# Redesigning a minibinder against a Burkholderia EnvC family protein

The target was a murein hydrolase activator of the EnvC family from Burkholderia, and the sequence used may represent only one domain of it.

Target sequence: MNWKMIPLLMAVVGSNVAHARSAAPPSAAPAELESPCVRRATGLSQGRSPDFMWPVQGELSSPPGRDRGIDIAGDVGAPVKAAADGVVVYAGSDLRGYGRLIIVRHDDVFLTAYANNRTMLVKEGDKVHKGQVIAELGRSGDGDARLHFEIRRGGYAVDPLIYLPARTTS

Starting minibinder, 69 residues: MTRFEKLKAVYREIARKSPKNQRGNYDFLLALHFENPSESHLIEIIRENFPDKAEEYIELVSKVFEEMQ

Predicted starting complex, target first:
Amino acid sequence: MNWKMIPLLMAVVGSNVAHARSAAPPSAAPAELESPCVRRATGLSQGRSPDFMWPVQGELSSPPGRDRGIDIAGDVGAPVKAAADGVVVYAGSDLRGYGRLIIVRHDDVFLTAYANNRTMLVKEGDKVHKGQVIAELGRSGDGDARLHFEIRRGGYAVDPLIYLPARTTS
Amino acid sequence: MTRFEKLKAVYREIARKSPKNQRGNYDFLLALHFENPSESHLIEIIRENFPDKAEEYIELVSKVFEEMQ
Repeated sequence: MNWKMIPLLMAVVGSNVAHARSAAPPSAAPAELESPCVRRATGLSQGRSPDFMWPVQGELSSPPGRDRGIDIAGDVGAPVKAAADGVVVYAGSDLRGYGRLIIVRHDDVFLTAYANNRTMLVKEGDKVHKGQVIAELGRSGDGDARLHFEIRRGGYAVDPLIYLPARTTS
Repeated sequence: MTRFEKLKAVYREIARKSPKNQRGNYDFLLALHFENPSESHLIEIIRENFPDKAEEYIELVSKVFEEMQ
């Protein structure tokens, strides 16, 4: 329930941004604020995120257990889309609890992760475009057809709903 | 080997020795794929998820950053 703090952080420009950084979750952020780029080093919004899109359409739920991010219900075989332009840095199934997992690096700050795919249509090293189909939806470990989706900022899990477009289904 | 390749080797060793800690392995895997992975963040992940092997795994990570590759 920190929505009003987020608008304050996003709305503040100039010298107030430097004084308002205490209202954001700055201590949880990585040292990316130390970037040599002056515009990104001002701390106004900690740099700009990609314009993320929804990787799949469906009902939202919280992931089970300690998992972060969101689960998005869908049909098995539904297209799973890259949320933004990037490079696939991992595509594998080494982590049994996450099934077939794709990780896309968008820039030096943001990654997205797509778990519980039935089929991976990309491999490590591939460049992907926003909206490109990269996988087919599979089942979560409990048997439900749900995509596990995470956004990572500087290595830390963040609430994807802050970065994804607003939805009319609430 | 590059720093990234050395960190991937550390990830594989952690995953091999602690295969049941899926969340810890997942967090480490994601953290190492940033352009400039944070040593302190990787150590934090290790302490949070692998307390029984923290010293061993932290040493592996620290060695990578010590070598400046």

The site was a patch of target strands, where the hydrophobic Val89, Tyr90, Leu101, Ile103 and Leu111 lay alongside the charged Arg105, Glu150 and Arg152. Loops carrying Leu95, Tyr98, Asp108 and Gly155 bordered it. The binder's second helix lay across this patch, with further contacts from the following loop and the first and third helices.

All structures and outcomes here were computed, and none was measured. Each round changed the best design so far, called the parent, and was compared with it.

## Round 1

In this model, changing binder Gln22 to Ile, Leu30 to Tyr and Glu35 to Lys appeared to leave the design far worse at binding the target. The variant could not be placed reliably, and the parent was kept.

In the parent, Gln22 had touched target Leu95 and hydrogen-bonded to the backbone of Arg96 and Gly97, which an isoleucine side chain cannot do. Leu30, on the same helix, had rested against target Ile103 and Arg152, where tyrosine would need more room. Glu35, in the following loop, had formed a salt bridge with target Arg105, which lysine would repel. Any of the three could have contributed.

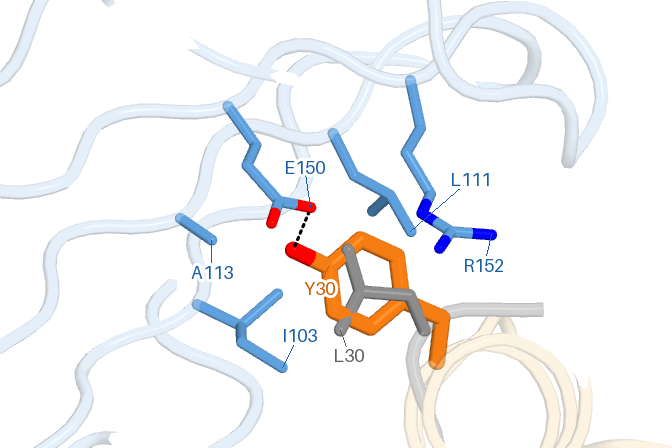
Leu30 to Tyr near target Ile103, Leu111 and Arg152, with the old side chain in gray, the new one in orange and target residues in blue. Here and below, any dashes link polar atoms that lie close in one sampled model; a bond that most other predictions lack is treated as absent in the text.

## Round 2

The Phe34 to Ile variant looked like a far worse predicted binder than the parent. It had no dependable pose and was dropped.

Phe34, in the loop after the second helix, had lain against target Val109, Leu111, Arg152, Gly154 and Gly155. Isoleucine is also hydrophobic, but it is shorter and branches next to the backbone. It may have lacked the reach or shape for this spot.

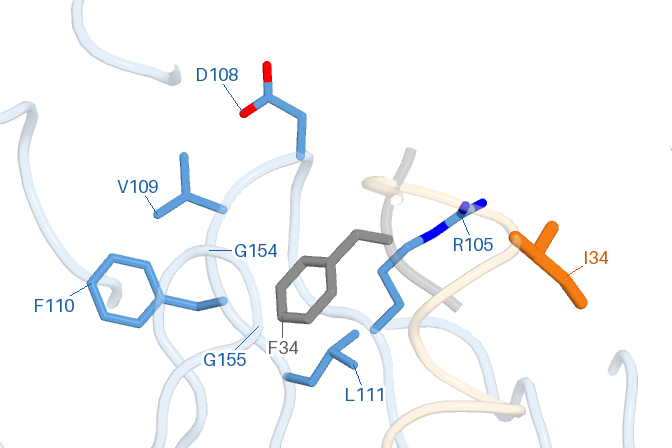
Phe34 to Ile, with the variant laid onto the parent's pose, near target Val109, Leu111, Gly154 and Gly155.

## Round 3

The predicted outcome of changing His33 to Tyr was a loss in engagement of the target, and the parent stayed.

His33, at the end of the second helix, had touched target Val89 and hydrogen-bonded to its backbone. Tyrosine kept the contact and also reached Tyr90, but the hydrogen bond disappeared, as did the contact between binder Gln22 and target Leu95. The added aromatic surface apparently did not make up for a well-placed ring nitrogen.

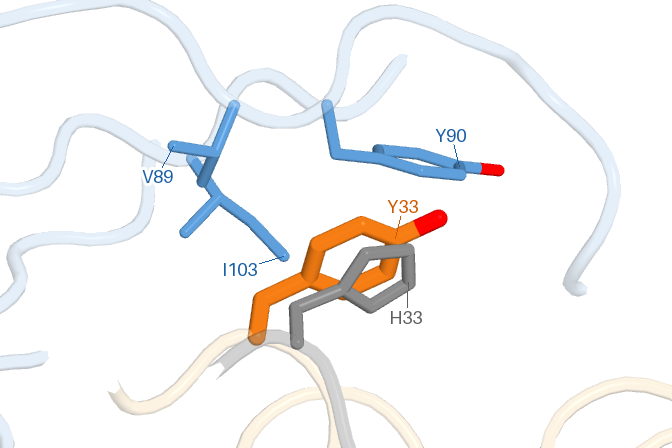
His33 to Tyr, with the parent laid onto the new pose, beside target Val89, Tyr90 and Ile103.

## Round 4

Introducing Arg3 to Lys, Leu30 to Phe and Phe34 to Leu together gave a steep decline in predicted binding. No trustworthy complex emerged, so none was carried forward.

Arg3, in the first helix, had made no lasting target contact. The other changes put a larger side chain against target Ile103 and a smaller one against Val109 and Leu111. They were the likelier causes, although this variant could not separate them.

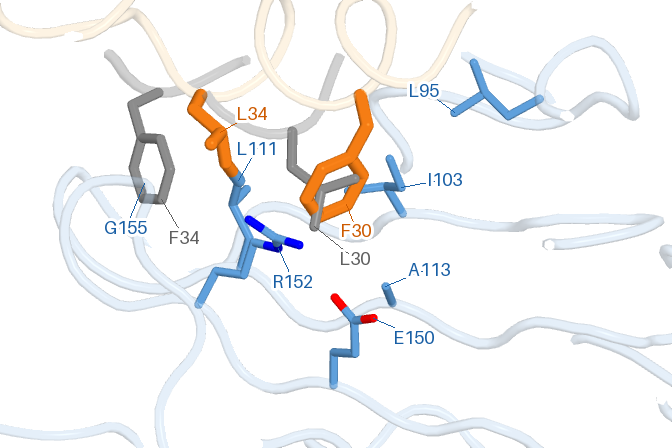
Phe34 to Leu and Leu30 to Phe near target Ile103, Leu111, Arg152 and Gly155.

## Round 5

In the model, His33 to Pro appeared to leave the binder far worse at binding. Its position on the target became uncertain, and it was discarded.

Like tyrosine, proline could not reproduce the histidine's hydrogen bond to the backbone of target Val89. It also lacks a backbone NH and may have distorted the end of the second helix, which could account for the larger loss.

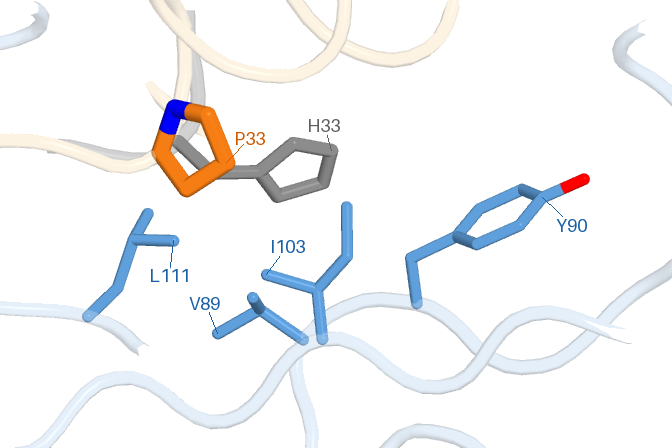
His33 to Pro near target Val89, Tyr90, Ile103 and Leu111.

## Round 6

The Phe4 to Gln variant looked like a better predicted binder, and it became the parent.

Phe4, in the first helix, had had no steady partner on the target, and glutamine only grazed target Arg105. Elsewhere, binder Arg23 lost its contact with the like-charged target Arg68. Relief of that repulsion may have helped, but the contacts offered no firm explanation.

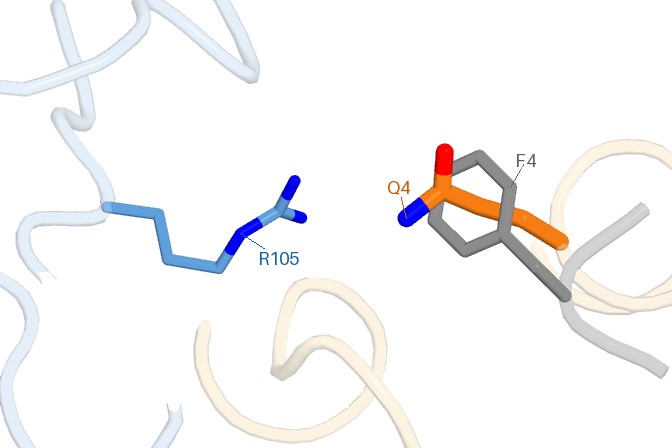
Phe4 to Gln near target Arg105.

## Round 7

For Phe34 to Gln, the computed outcome was improved engagement of the target. The change was carried forward alongside Gln4.

The binder shifted. Glutamine gave up the ring's contacts with target Leu111 and Arg152, stayed against Val109 and Gly154, and hydrogen-bonded to the backbone of Asp108, Val109 and Gly155. Loops often leave backbone groups available, and a flexible amide can both donate and accept hydrogen bonds. This suggested why glutamine suited the position: isoleucine and leucine had removed the ring without offering polar bonds in return.

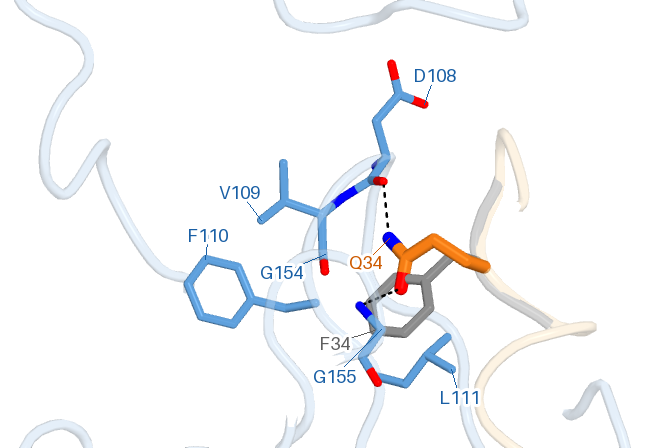
Phe34 to Gln, with the parent laid onto the new pose, among target Asp108, Val109, Gly154 and Gly155.

## Round 8

Changing Lys6 to Trp, Tyr11 to Phe and Glu59 to Asn together brought an improvement in predicted binding. All three entered the parent.

The pose moved again. On the first helix, Lys6 had made no lasting contact, whereas tryptophan lay against Met5 and Leu9 in a helix near the target's N-terminus, a hydrophobic surface suited to a broad ring. Tyr11 had only brushed target Asp94 and Leu95, and phenylalanine settled against both. In the fourth helix, Glu59 had been clear of the target and asparagine just reached Ala18. The aromatic contacts were plausible sources of the gain, but credit could not be divided here.

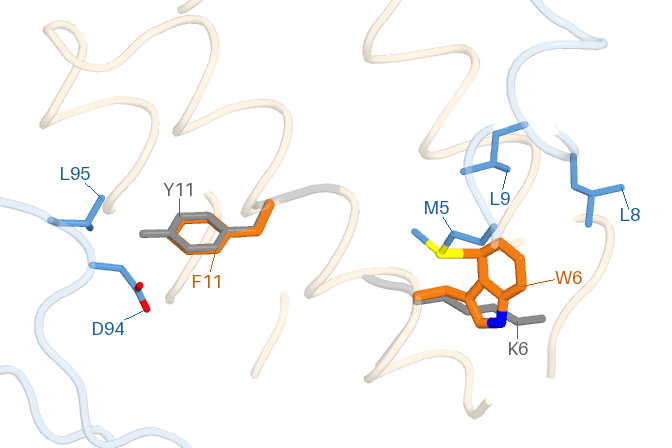
Lys6 to Trp and Tyr11 to Phe, with the parent laid onto the new pose, near target Met5, Leu9, Asp94 and Leu95.

## Round 9

Leu30 to Phe, this time alone, appeared in the model to make the design far worse at binding. Leucine was retained.

Leu30 had been nestled against target Ile103, Ala113 and Arg152. Phenylalanine kept these neighbors and added Leu111, but the binder shifted and Gln34 lost its hydrogen bond to the backbone of target Val109. The ring was probably too bulky to fit without displacing the helix, a reading consistent with rounds 1 and 4.

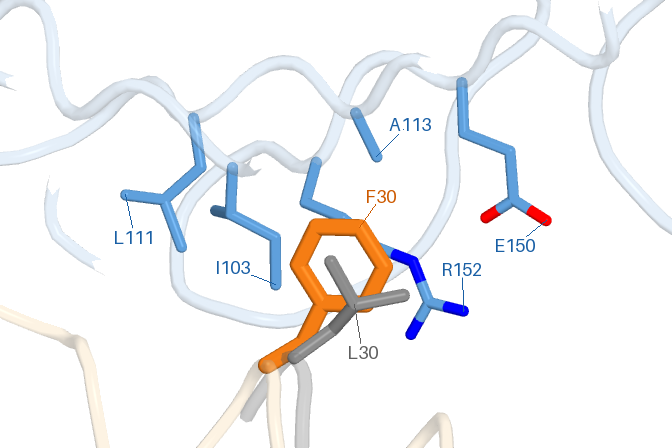
Leu30 to Phe against target Ile103, Leu111, Ala113 and Arg152.

## Round 10

The Trp6 to Val variant looked like a much poorer predicted binder than the parent and was set aside.

Valine lost the tryptophan's contacts with target Met5 and Leu9 and found no others. The pose changed, and the bond from binder Gln34 to target Val109 was lost again. Since neither lysine nor valine had engaged this surface, the position seemed to need both size and hydrophobicity. This supported a role for Trp6 in the gain of round 8.

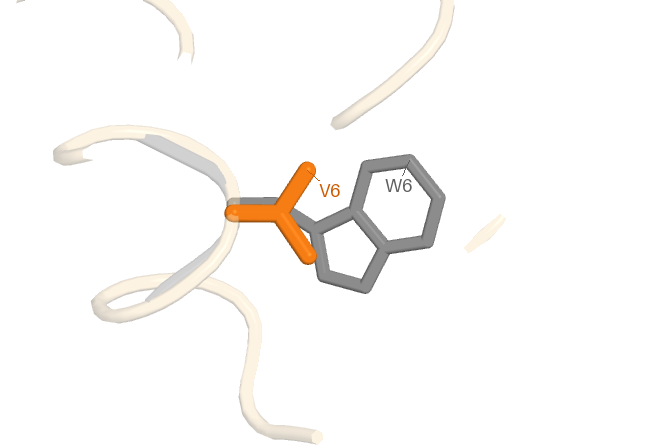
Trp6 to Val, with the parent laid onto the new pose and no target residue close enough to draw.

## Round 11

Glu13 to Ile produced essentially no change in computed engagement of the target, so the parent stood.

Glu13, in the first helix, had leaned on target Trp3. In a shifted pose, isoleucine made no steady contact. The interaction with Trp3 therefore seemed to contribute little.

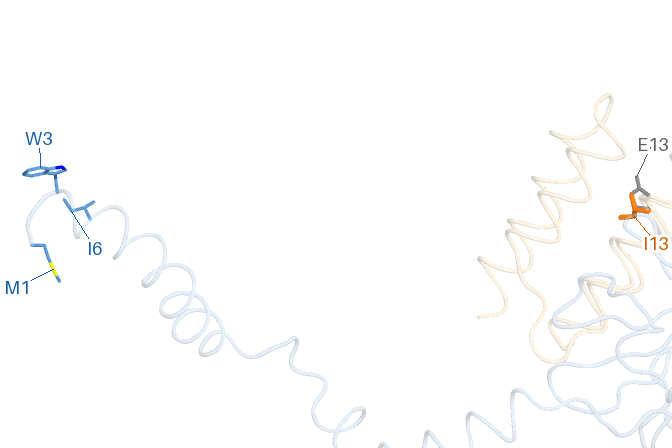
Glu13 to Ile near target Met1, Trp3 and Ile6.

## Round 12

Introducing Glu39 to Asp gave a large decline in predicted binding, and glutamate was kept.

Neither side chain at this third-helix position held a target contact. Yet the binder moved, losing the hydrogen bond from its Gln22 to the backbone of target Gly97 and the contact from its Glu35 to target Asp108. Aspartate is less favorable within helices, so an indirect structural effect was possible, but the cause remained unclear.

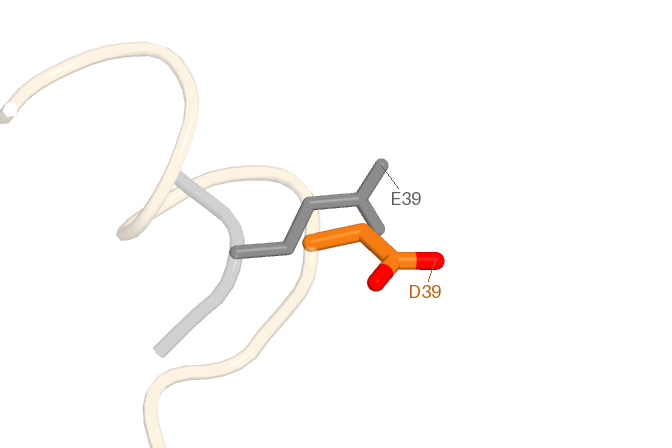
Glu39 to Asp, with the parent laid onto the new pose and no target residue within drawing range.

## Round 13

In this model, Val64 to Glu appeared to leave the binder far worse at binding, and it was not adopted.

Position 64, in the fourth helix, had no steady target contact before or after. The pose nevertheless shifted, and binder Gln34 lost its bond to target Val109. If valine helped hold the binder's helices together, a charge there could have disturbed their arrangement, though the interface contacts could not establish this.

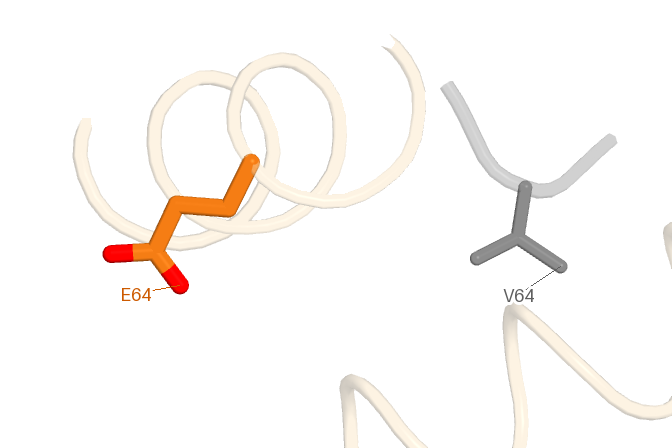
Val64 to Glu, with the parent laid onto the new pose and no target residue near enough to show.

## Round 14

The Arg23 to Gln variant looked like neither a better nor a worse predicted binder, and the parent was unchanged.

In this parent, Arg23 of the second helix was again lying against target Arg68, positive charge beside positive charge. Glutamine removed that pairing but, in a shifted pose, only skimmed target Arg66, Asp67, Arg68 and Tyr98. Reduced repulsion and reduced contact may have cancelled out, or both may have been minor.

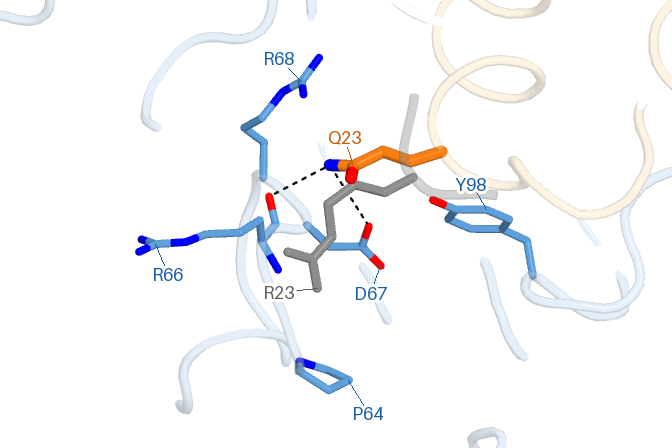
Arg23 to Gln near target Arg66, Asp67, Arg68 and Tyr98.

## Round 15

The predicted outcome of combining Arg12 to His, Glu13 to Lys and Leu29 to Asn was a loss in engagement. None was kept.

The pose shifted. On the first helix, histidine just touched target Asp94 where Arg12 had had no partner, and lysine lost the contact of Glu13 with target Trp3. On the second helix, Leu29 had covered target Tyr90 and Ile103, whereas asparagine reached only Tyr90. Losing Trp3 had mattered little in round 11, so the small polar residue on a hydrophobic patch was the leading suspect, though it was not tested alone.

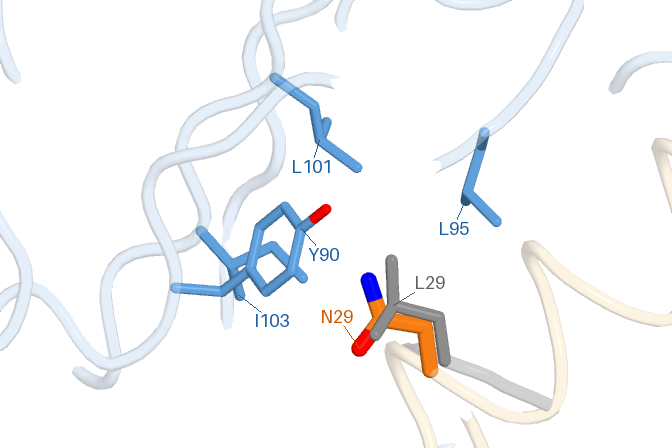
Leu29 to Asn near target Tyr90, Leu95, Leu101 and Ile103.

## Round 16

Changing Asn25 to Phe brought a sharp decline in predicted binding, and asparagine stayed.

Both side chains lay against target Leu95 from the second helix. Phenylalanine gained no new partner, while the binder shifted and its Gln22 lost the hydrogen bond to the backbone of target Gly97. Although a ring is chemically suited to leucine, it may have crowded this loop.

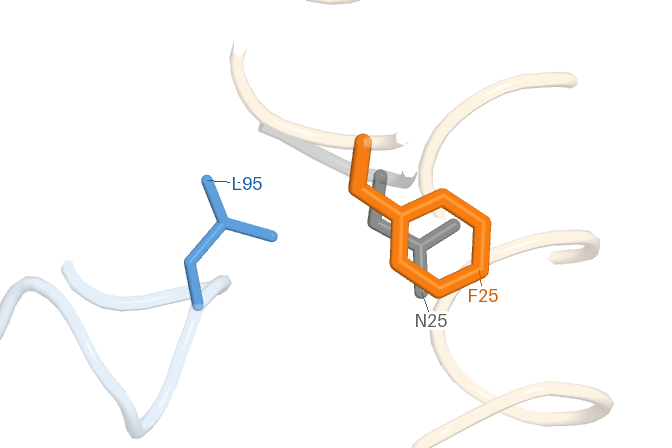
Asn25 to Phe beside target Leu95.

## The final design

The best design was the one from round 8, carrying Phe4 to Gln, Lys6 to Trp, Tyr11 to Phe, Phe34 to Gln and Glu59 to Asn. It was predicted to bind far better than the starting design, with a confidently modelled interface.

Final sequence: MTRQEWLKAVFREIARKSPKNQRGNYDFLLALHQENPSESHLIEIIRENFPDKAEEYINLVSKVFEEMQ

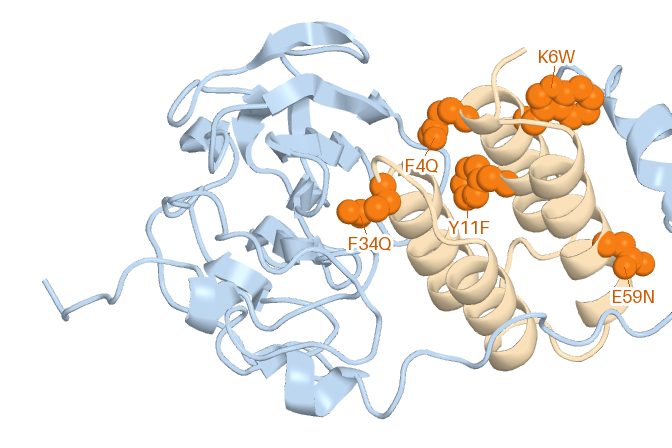
The whole final complex, with the target in pale blue, the binder in pale orange and side chains that differ from the start as orange spheres.

## What the predictions favor against this target

The predictions favored a closely fitted second helix at the center of the interface. Binder position 30 suited leucine against target Ile103 and Ala113, and position 29 probably needed a hydrophobic side chain over Tyr90 and Ile103. Binder Tyr26 lay against target Leu95, Tyr98 and Leu101 and hydrogen-bonded to Glu150, although it was never varied.

Around that center, they favored polar side chains able to reach the target's backbone: His33 to Val89, Gln34 to Val109 and Gly155, and probably Gln22 to Gly97. Binder Lys8, Asp27 and Glu35 formed salt bridges with target Glu124, Arg152 and Arg105, respectively, but none was tested alone. On the first helix, the models favored a large aromatic at position 6 against target Met5 and Leu9, and accommodated Phe11 against Leu95. Positions 13 and 23 each tolerated a substitution.

The predictions argued against aromatic rings at 25 and 30, tyrosine or proline at 33, branched aliphatic residues at 34 and a small side chain at 6. They also argued against treating residues outside the interface as free to change, since Asp39 and Glu64 each greatly weakened predicted binding without any steady contact with the target.